Biochemist: The target is a methyltransferase from Pseudomonadota, possibly one domain of it, and the binder is a nanobody.
Target sequence: MLIHRADALPELMEACGRRLGAVHLRFVHPEAEAPAIRVLVSARKGSRAPLVVLPPLVLHGPEGRFTDTAARLHAGQMRLPMRPSG
Starting nanobody sequence: QVQLQESGGGLVQAGDSLRLSCAASGRDFGYYRLGWFRQAPGKEREFVAASSARGQYADSVKGRFTISRNNAKNTVYLQMNSLKPEDTAVYYCVAISWEDPGFFDDLGGDKYWGQGTQVTVSS

The two are predicted to dock like this:
Amino acid sequence: MLIHRADALPELMEACGRRLGAVHLRFVHPEAEAPAIRVLVSARKGSRAPLVVLPPLVLHGPEGRFTDTAARLHAGQMRLPMRPSG
Amino acid sequence: QVQLQESGGGLVQAGDSLRLSCAASGRDFGYYRLGWFRQAPGKEREFVAASSARGQYADSVKGRFTISRNNAKNTVYLQMNSLKPEDTAVYYCVAISWEDPGFFDDLGGDKYWGQGTQVTVSS
Repeated sequence: MLIHRADALPELMEACGRRLGAVHLRFVHPEAEAPAIRVLVSARKGSRAPLVVLPPLVLHGPEGRFTDTAARLHAGQMRLPMRPSG
Repeated sequence: QVQLQESGGGLVQAGDSLRLSCAASGRDFGYYRLGWFRQAPGKEREFVAASSARGQYADSVKGRFTISRNNAKNTVYLQMNSLKPEDTAVYYCVAISWEDPGFFDDLGGDKYWGQGTQVTVSS
């Protein structure tokens, strides 16, 4: 799994498109209504499986605290699956 | 990585309003949660407000102060209404990464601080 700035997506897609398939993306948003700041990427060499955009990760709730998911991920209490069928 | 410049401070009378602005520069503006601390003479820096969908406020300013953020202008604002002499302080714009688990409302975490702007409220 690779973590990139969300604004680097065009360059990332070009790099993946040459040699990688089964690309799975997950966007990370600071708040539900805010633009993404990170993209999480997994891919498989030699695969022809289509691109999948996974459900987003939202870091903060409306009062500014970490969401439960973000807190657990930060504390190492869970892992994000990068495949839609886990 | 982010640079912060406050403006809008000044001398006003009790009951007046002021609007503070903080212009952020740097290519990573959207990666930071922005807010405000203040430091009165002889006191420690204290949390005032932090941006979020509903805003986060210190109890002493709830209902009087409003934080807002304009991402297109890379700017955060603090609207201060019904000012009291107790609000006299240097107000600092503060940034922390959205990915930092620290609470904005304490002095911990890797916070970036502006130079500060003086607000003085006379009775």
Every structure and effect discussed here is what a structure prediction model expects, not a measurement, and real binding may differ. With the starting design as the baseline, what does glycine in place of Glu99, in CDR3, do?

Structural biologist: It ranks worse, so the baseline stays. Glu99 lies against the target's Ile37 and Arg38 and forms a salt bridge with Arg38. Glycine has no side chain to supply that negative charge, which probably explains the loss. The model doesn't place the variant confidently, so its new contacts can't be read.

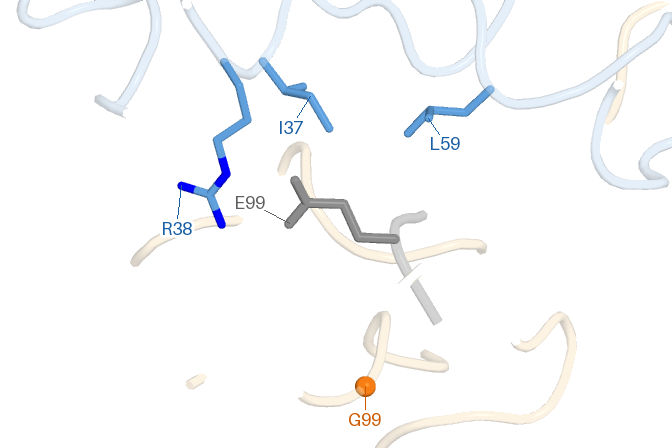
Glycine in place of Glu99, laid onto the earlier design's pose, with the old side chain in gray, the new one in orange and the target's Ile37, Arg38 and Leu59 in blue. Here and below, any dashes link polar atoms that lie close in one sampled model; some don't hold up in repeat predictions, and the text doesn't count them.

Biochemist: The next round makes two replacements: threonine in place of Tyr31 in CDR1, and serine in place of Arg54 in CDR2. How does the pair fare?

Structural biologist: The pair is a poorer predicted binder, and the baseline is unchanged. Tyr31 covers the target's Arg5, Ile37 and Arg38, and its side chain hydrogen-bonds to the backbone of Ile37. Arg54 pairs with the target's Glu63 and also meets Pro62, partly through its backbone. Both new side chains are smaller, and serine has no charge for Glu63. Either change could be responsible; the round can't separate them.

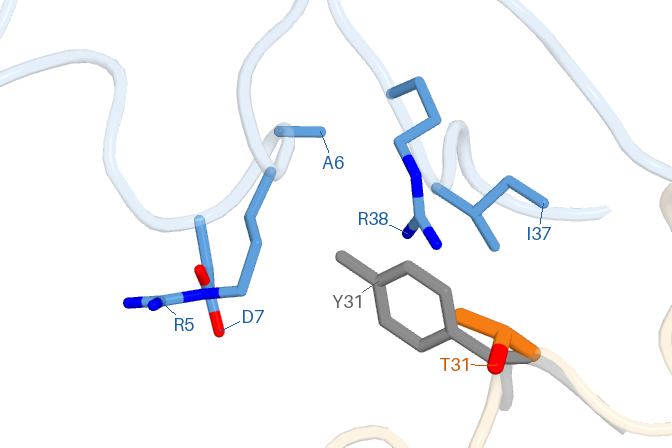
Threonine in place of Tyr31, near the target's Arg5, Ala6, Asp7, Ile37 and Arg38.

Biochemist: Now leucine in place of Arg33, in CDR1, together with threonine in place of Asp105, in CDR3?

Structural biologist: The modelled interface deteriorates badly, and the starting design remains the baseline. The side chain of Arg33 hydrogen-bonds to the backbone of the target's Gly64 and rests against that residue. Leucine can't make a hydrogen bond with its side chain, a likely part of the problem. Asp105 has no steady target contact in this baseline, so suspicion falls on position 33, though nothing here isolates it.

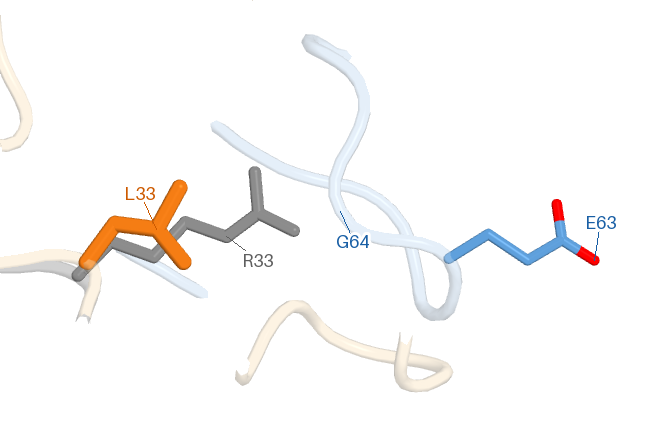
Leucine in place of Arg33, laid onto the earlier design's pose, near the target's Glu63 and Gly64.

Biochemist: Back to CDR2: serine in place of Arg54, this time with tyrosine in place of its neighbour Gly55. What happens?

Structural biologist: Predicted binding is strongly impaired, so neither replacement is kept. Serine again removes the charge that faces the target's Glu63. Gly55 only grazes Pro62, and a bulky tyrosine may crowd that spot. With no reliable pose for the variant, the blame can't be divided.

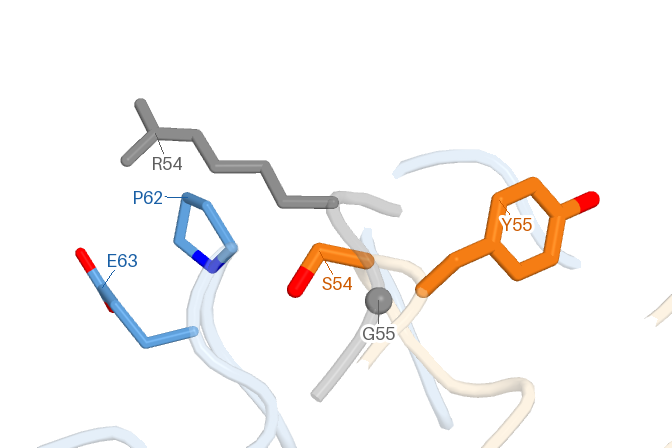
Serine in place of Arg54 and tyrosine in place of Gly55, near the target's Pro62 and Glu63.

Biochemist: What about lysine in place of Tyr31, as a single replacement?

Structural biologist: It ranks worse than the baseline, which still stands. This one is isolated, so the loss belongs to position 31. Tyrosine offers an aromatic face to the target's Arg5, Ile37 and Arg38; lysine gives that up and brings a positive charge near two arginines. Repulsion is a reasonable inference, though the model settles on no clear pose.

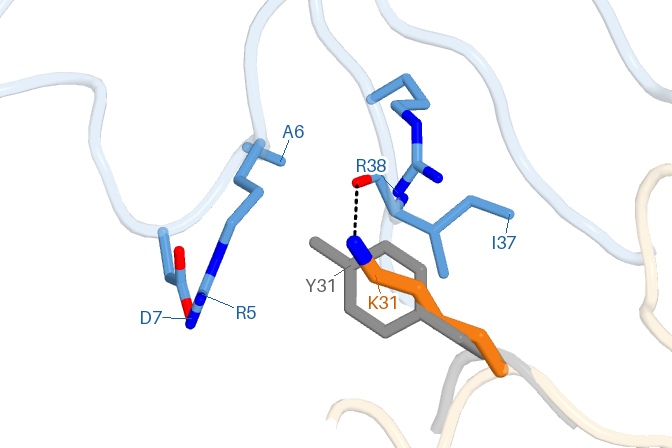
Lysine in place of Tyr31, near the target's Arg5, Ala6, Asp7, Ile37 and Arg38.

Biochemist: Then tyrosine in place of Arg54, in CDR2, along with proline in place of Leu107, in CDR3?

Structural biologist: The pair is predicted to impair binding, and the baseline holds. Tyrosine is large enough to cover the target's Pro62 but has no positive charge for Glu63, which may matter. Leu107 has no steady contact with the target, yet proline could still disturb the loop, so the cause remains open.

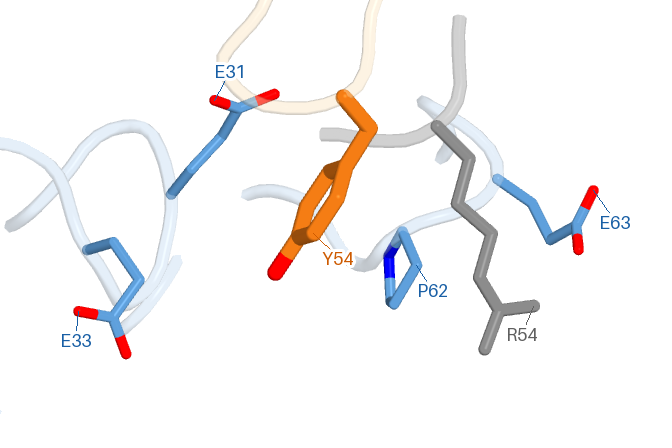
Tyrosine in place of Arg54, near the target's Glu31, Glu33, Pro62 and Glu63.

Biochemist: Next, leucine in place of Gly30, in CDR1, on its own?

Structural biologist: The modelled interface improves, and Leu30 is carried forward into a new baseline. Glycine only brushes the target's Ile37, whereas leucine lies against Pro35. A greasy side chain meeting a proline probably adds hydrophobic contact that glycine couldn't offer.

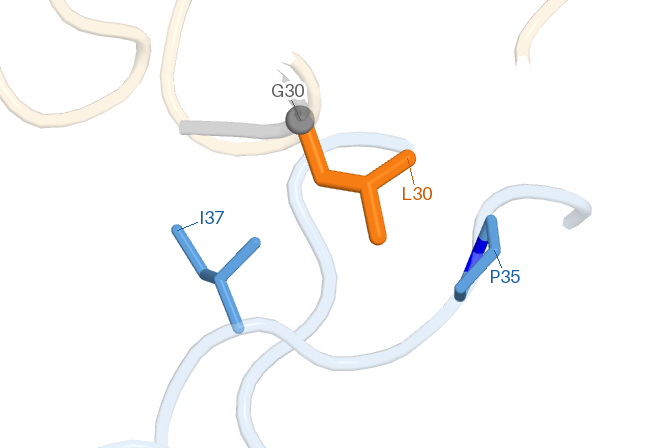
Leucine in place of Gly30, near the target's Pro35 and Ile37.

Biochemist: On that Leu30 baseline, consider phenylalanine in place of Tyr31 and phenylalanine in place of Ser52, in CDR2.

Structural biologist: Together they rank far worse, and the Leu30 design stays as the baseline. Phenylalanine at 31 keeps the aromatic ring but loses the hydroxyl. At 52, the serine side chain hydrogen-bonds to the backbone of the target's Pro62; phenylalanine is much bulkier and can't do that. The second change looks the more disruptive, but this round alone doesn't prove it.

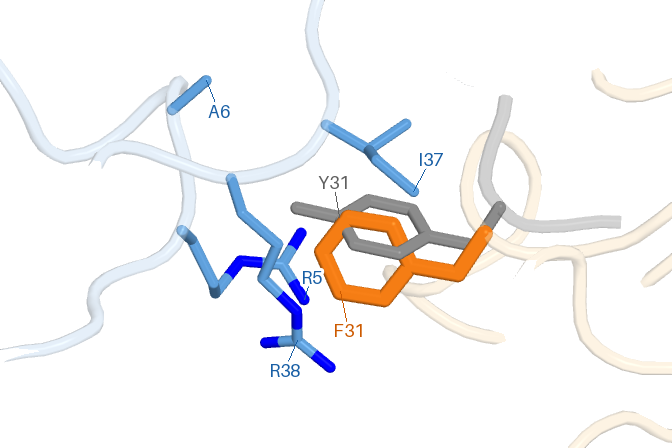
Phenylalanine in place of Tyr31, near the target's Arg5, Ala6, Ile37 and Arg38.

Biochemist: And two CDR3 replacements, asparagine for Asp100 and valine for Phe103?

Structural biologist: There is next to no change in rank, so the baseline isn't updated. Asp100 merely grazes the target's His60 and Phe66, and asparagine still grazes Phe66. Phe103 rests on the target's Arg65, while valine loses steady contact. Apparently that Phe103 contact contributes little to the prediction.

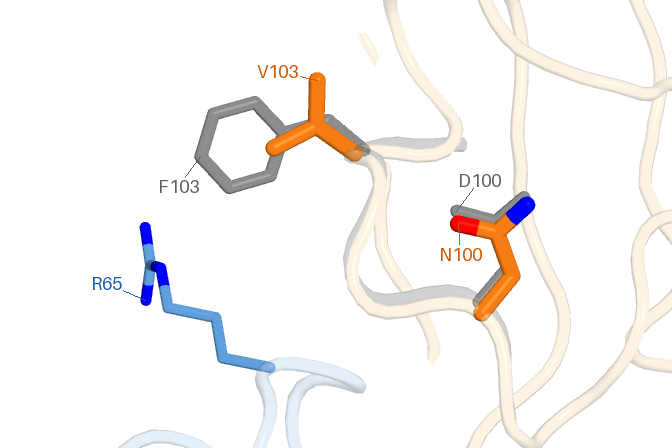
Asparagine in place of Asp100 and valine in place of Phe103, near the target's Arg65.

Biochemist: How about arginine in place of Ser52, paired with tyrosine in place of Pro101, in CDR3?

Structural biologist: This is a much poorer predicted binder, and the baseline remains the Leu30 design. Ser52 is small and hydrogen-bonds to the backbone of the target's Pro62; Pro101 sits against Phe66 and His74. Both replacements are far larger, so crowding is plausible at either place, and the two effects can't be told apart.

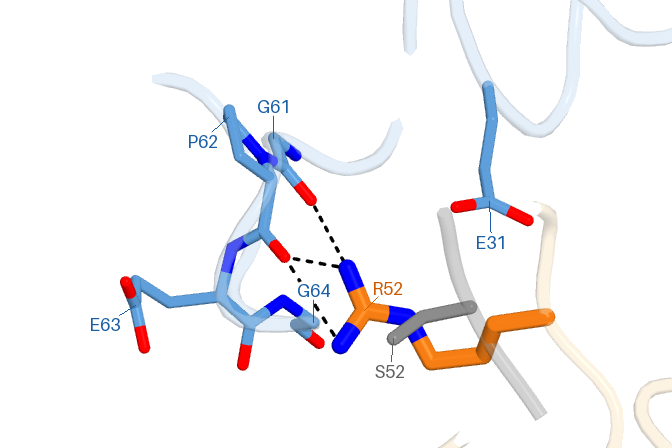
Arginine in place of Ser52, near the target's Glu31, Gly61, Pro62, Glu63 and Gly64.

Biochemist: Staying in CDR3, what do leucine in place of Trp98 and glutamate in place of Phe103 do?

Structural biologist: Predicted binding drops sharply, and neither is kept. Trp98 covers the target's Pro30, Glu31 and His60, and its backbone hydrogen-bonds to His60. Leucine is hydrophobic but smaller and not aromatic, so it probably covers less. Since losing Phe103 cost little in the valine round, Trp98 is the likelier culprit, though glutamate at 103 isn't cleared.

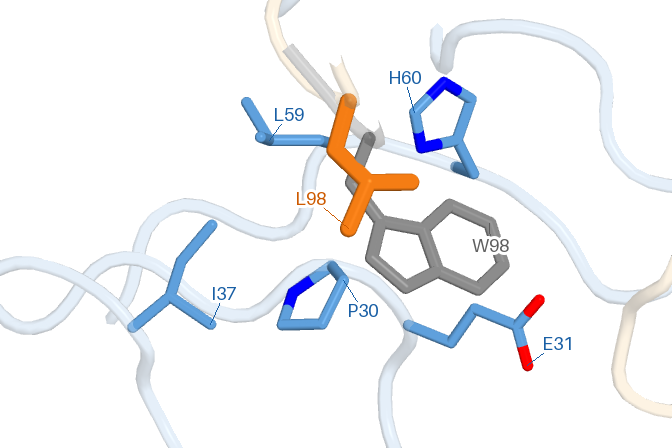
Leucine in place of Trp98, near the target's Pro30, Glu31, Ile37, Leu59 and His60.

Biochemist: Now lysine in place of Arg54, with aspartate in place of Phe103?

Structural biologist: The pair ranks better, and both replacements join Leu30 in the baseline. Lys54 keeps the positive charge, the contact with the target's Pro62 and Glu63, and the backbone-to-backbone hydrogen bond with Pro62, although the modelled salt bridge to Glu63 is gone. Asp103 gains a salt bridge with the target's Arg65, where opposite charges suit each other. That new pairing is a plausible source of the gain, but the two replacements weren't tested apart.

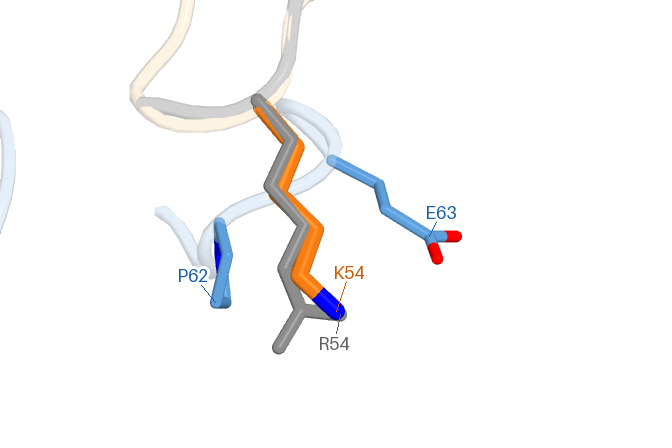
Lysine in place of Arg54, near the target's Pro62 and Glu63.

Biochemist: Against this new baseline, try aspartate in place of Arg33 and phenylalanine in place of Ala53, in CDR2.

Structural biologist: The design ranks far worse, so the baseline stands. Aspartate reverses the charge at 33, where arginine reaches the backbone of the target's Gly64. Ala53 lies close to Pro62, and its backbone hydrogen-bonds to Glu31 and to the Pro62 backbone; a large ring may not fit so near. Either replacement could do the damage.

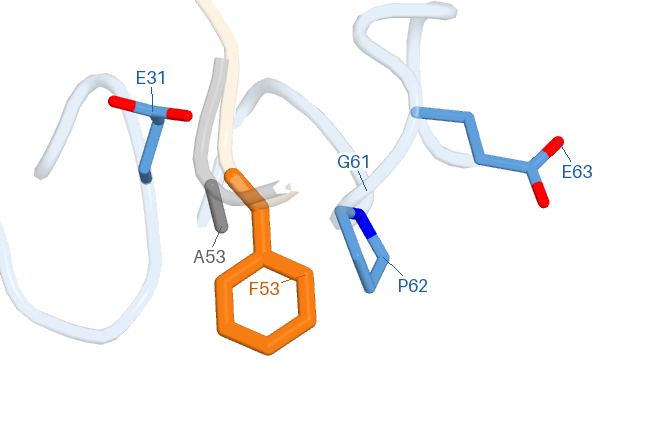
Phenylalanine in place of Ala53, laid onto the earlier design's pose, near the target's Glu31, Gly61, Pro62 and Glu63.

Biochemist: Phenylalanine in place of Tyr31 returns, now with glutamine in place of Ile96, in CDR3. What is the result?

Structural biologist: The pair is a better predicted binder, and both replacements are carried forward. Phe31 still covers the target's Arg5, Ile37 and Arg38, without the hydrogen bond to the Ile37 backbone. So the aromatic ring seems to matter more than the hydroxyl. Residue 96 has no steady target contact before or after, and the contacts don't explain why the pair gains.

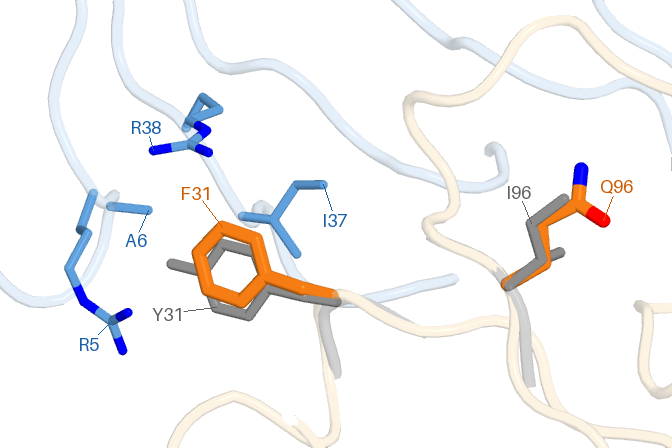
Phenylalanine in place of Tyr31 and glutamine in place of Ile96, near the target's Arg5, Ala6, Ile37 and Arg38.

Biochemist: With those in the baseline, what of serine in place of Asp100 and glutamate in place of Gly108, both in CDR3?

Structural biologist: The ranking is essentially level, so the baseline keeps Asp100 and Gly108. Serine still skims the target's Phe66, and residue 108 has no steady contact in either version. Neither position appears to carry much of the modelled interface.

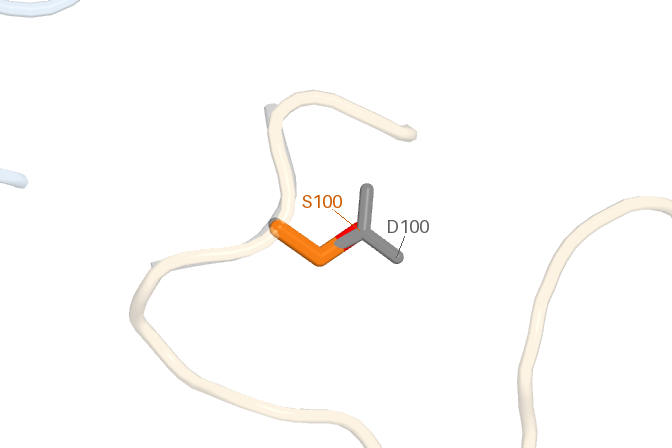
Serine in place of Asp100, with no target residue close enough to be drawn.

Biochemist: Suppose glycine goes back in place of Leu30, and alanine replaces Pro101?

Structural biologist: The modelled interface deteriorates, and the baseline keeps Leu30 and Pro101. Ala101 still touches the target's Phe66 and His74, but Gly30 gives up Pro35 and only brushes Ile37. Losing leucine's hydrophobic contact is the likelier reason, in line with its gain as a single replacement, though alanine may contribute.

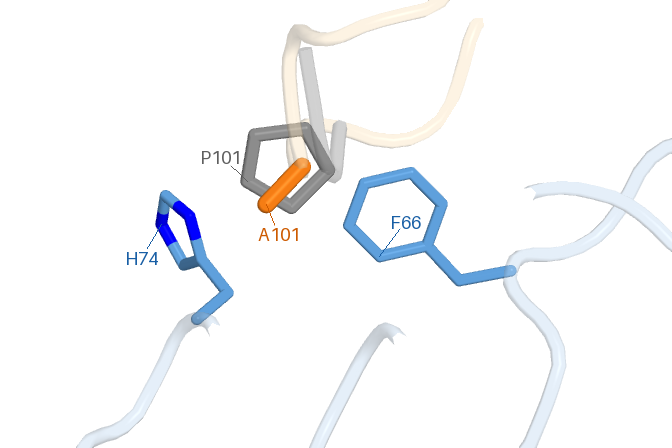
Alanine in place of Pro101, near the target's Phe66 and His74.

Biochemist: Then aspartate in place of Trp98, with phenylalanine in place of Pro101?

Structural biologist: Predicted binding is severely impaired, and the baseline is untouched. Aspartate removes the broad aromatic surface facing the target's Pro30 and His60, and puts a negative charge near Glu31, which is probably unfavourable. Phenylalanine at 101 is also much larger than proline, so the cause is shared or unknown.

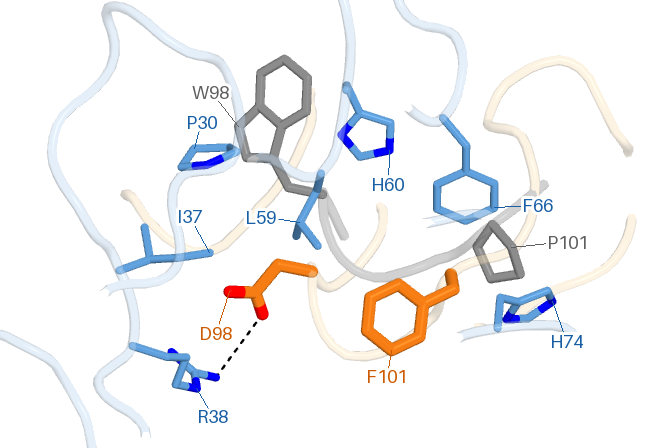
Aspartate in place of Trp98 and phenylalanine in place of Pro101, near the target's Pro30, Ile37, Arg38, Leu59, His60, Phe66 and His74.

Biochemist: What about alanine in place of Gly109, a single small step in CDR3?

Structural biologist: It makes no real difference to the ranking, and Gly109 is retained. Neither residue has a steady contact with the target, which fits the flat result.

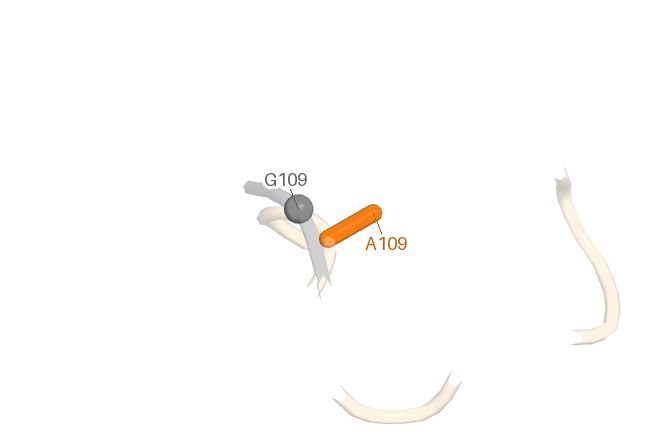
Alanine in place of Gly109, with no target residue close enough to be drawn.

Biochemist: And isoleucine in place of Asp100, with glycine in place of Asp105?

Structural biologist: The pair ranks about level with the baseline, so it isn't adopted. Ile100 grazes the target's His60 and Phe66 just as Asp100 does. Asp105 forms a salt bridge with the target's Arg65 in this baseline, and glycine loses it. Meanwhile, the binder's Arg27 gains a salt bridge with the target's Asp7, which may offset that loss.

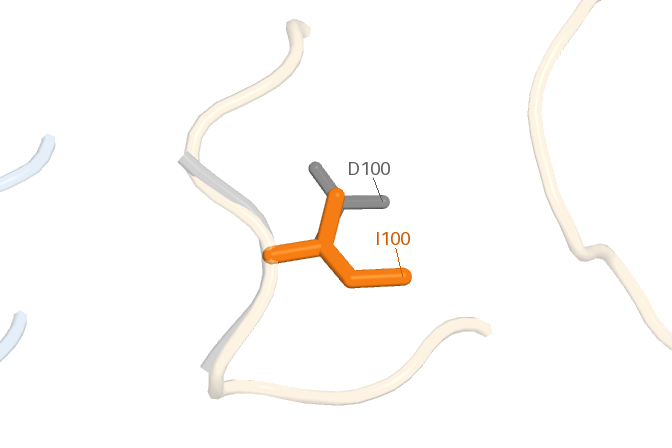
Isoleucine in place of Asp100, with no target residue close enough to be drawn.

Biochemist: Which design finishes as the best?

Structural biologist: The baseline that holds Leu30, Phe31, Lys54, Gln96 and Asp103. It ranks far better than the starting design, with moderate confidence in its modelled interface.
Final nanobody sequence: QVQLQESGGGLVQAGDSLRLSCAASGRDFLFYRLGWFRQAPGKEREFVAASSAKGQYADSVKGRFTISRNNAKNTVYLQMNSLKPEDTAVYYCVAQSWEDPGDFDDLGGDKYWGQGTQVTVSS

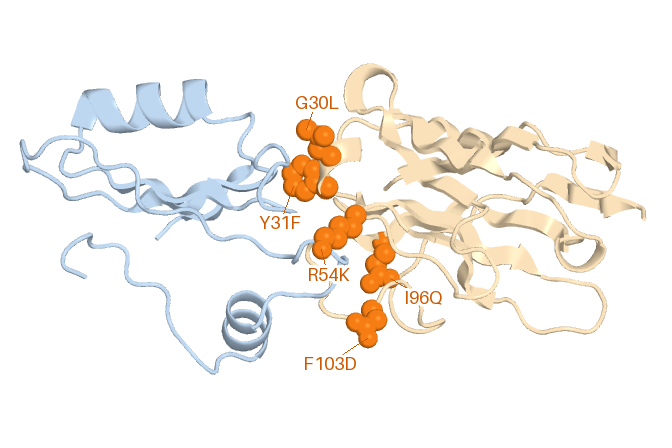
The whole final complex, with the target in pale blue, the binder in pale orange and the side chains that differ from the start as orange spheres.

Biochemist: So what does this target want from a binder?

Structural biologist: The predictions favor a few kinds of side chain, each in its place. In CDR1, position 30 wants a hydrophobic residue against the target's Pro35; leucine beats glycine there on its own. Position 31 wants an aromatic ring over Arg5, Ile37 and Arg38. Phenylalanine can serve as well as tyrosine, while lysine alone is worse. Arg33 is best kept for the Gly64 backbone, since both rounds that replace it fall far behind, each with a second change.

In CDR2, small residues at 52 and 53 suit the close approach to Pro62; every bulky replacement there coincides with a large loss, though never alone. Position 54 favors a positive charge near Glu63: lysine appears in a winning pair, serine and tyrosine only in losing ones.

In CDR3, keep Trp98 over Pro30, Glu31 and His60, and Glu99 for Arg38. Glu99 is supported by a single replacement, Trp98 only by paired ones. At 101, keep proline: alanine preserves the contacts, but larger residues appear only in heavy losses. An acid at 103 can pair with Arg65, although only aspartate has been part of a gain. Positions 100, 108 and 109 look tolerant of the changes tried.

What to avoid, then, is added positive charge beside Arg5 and Arg38, bulk against Pro62, and the loss of the aromatic residues at 31 and 98.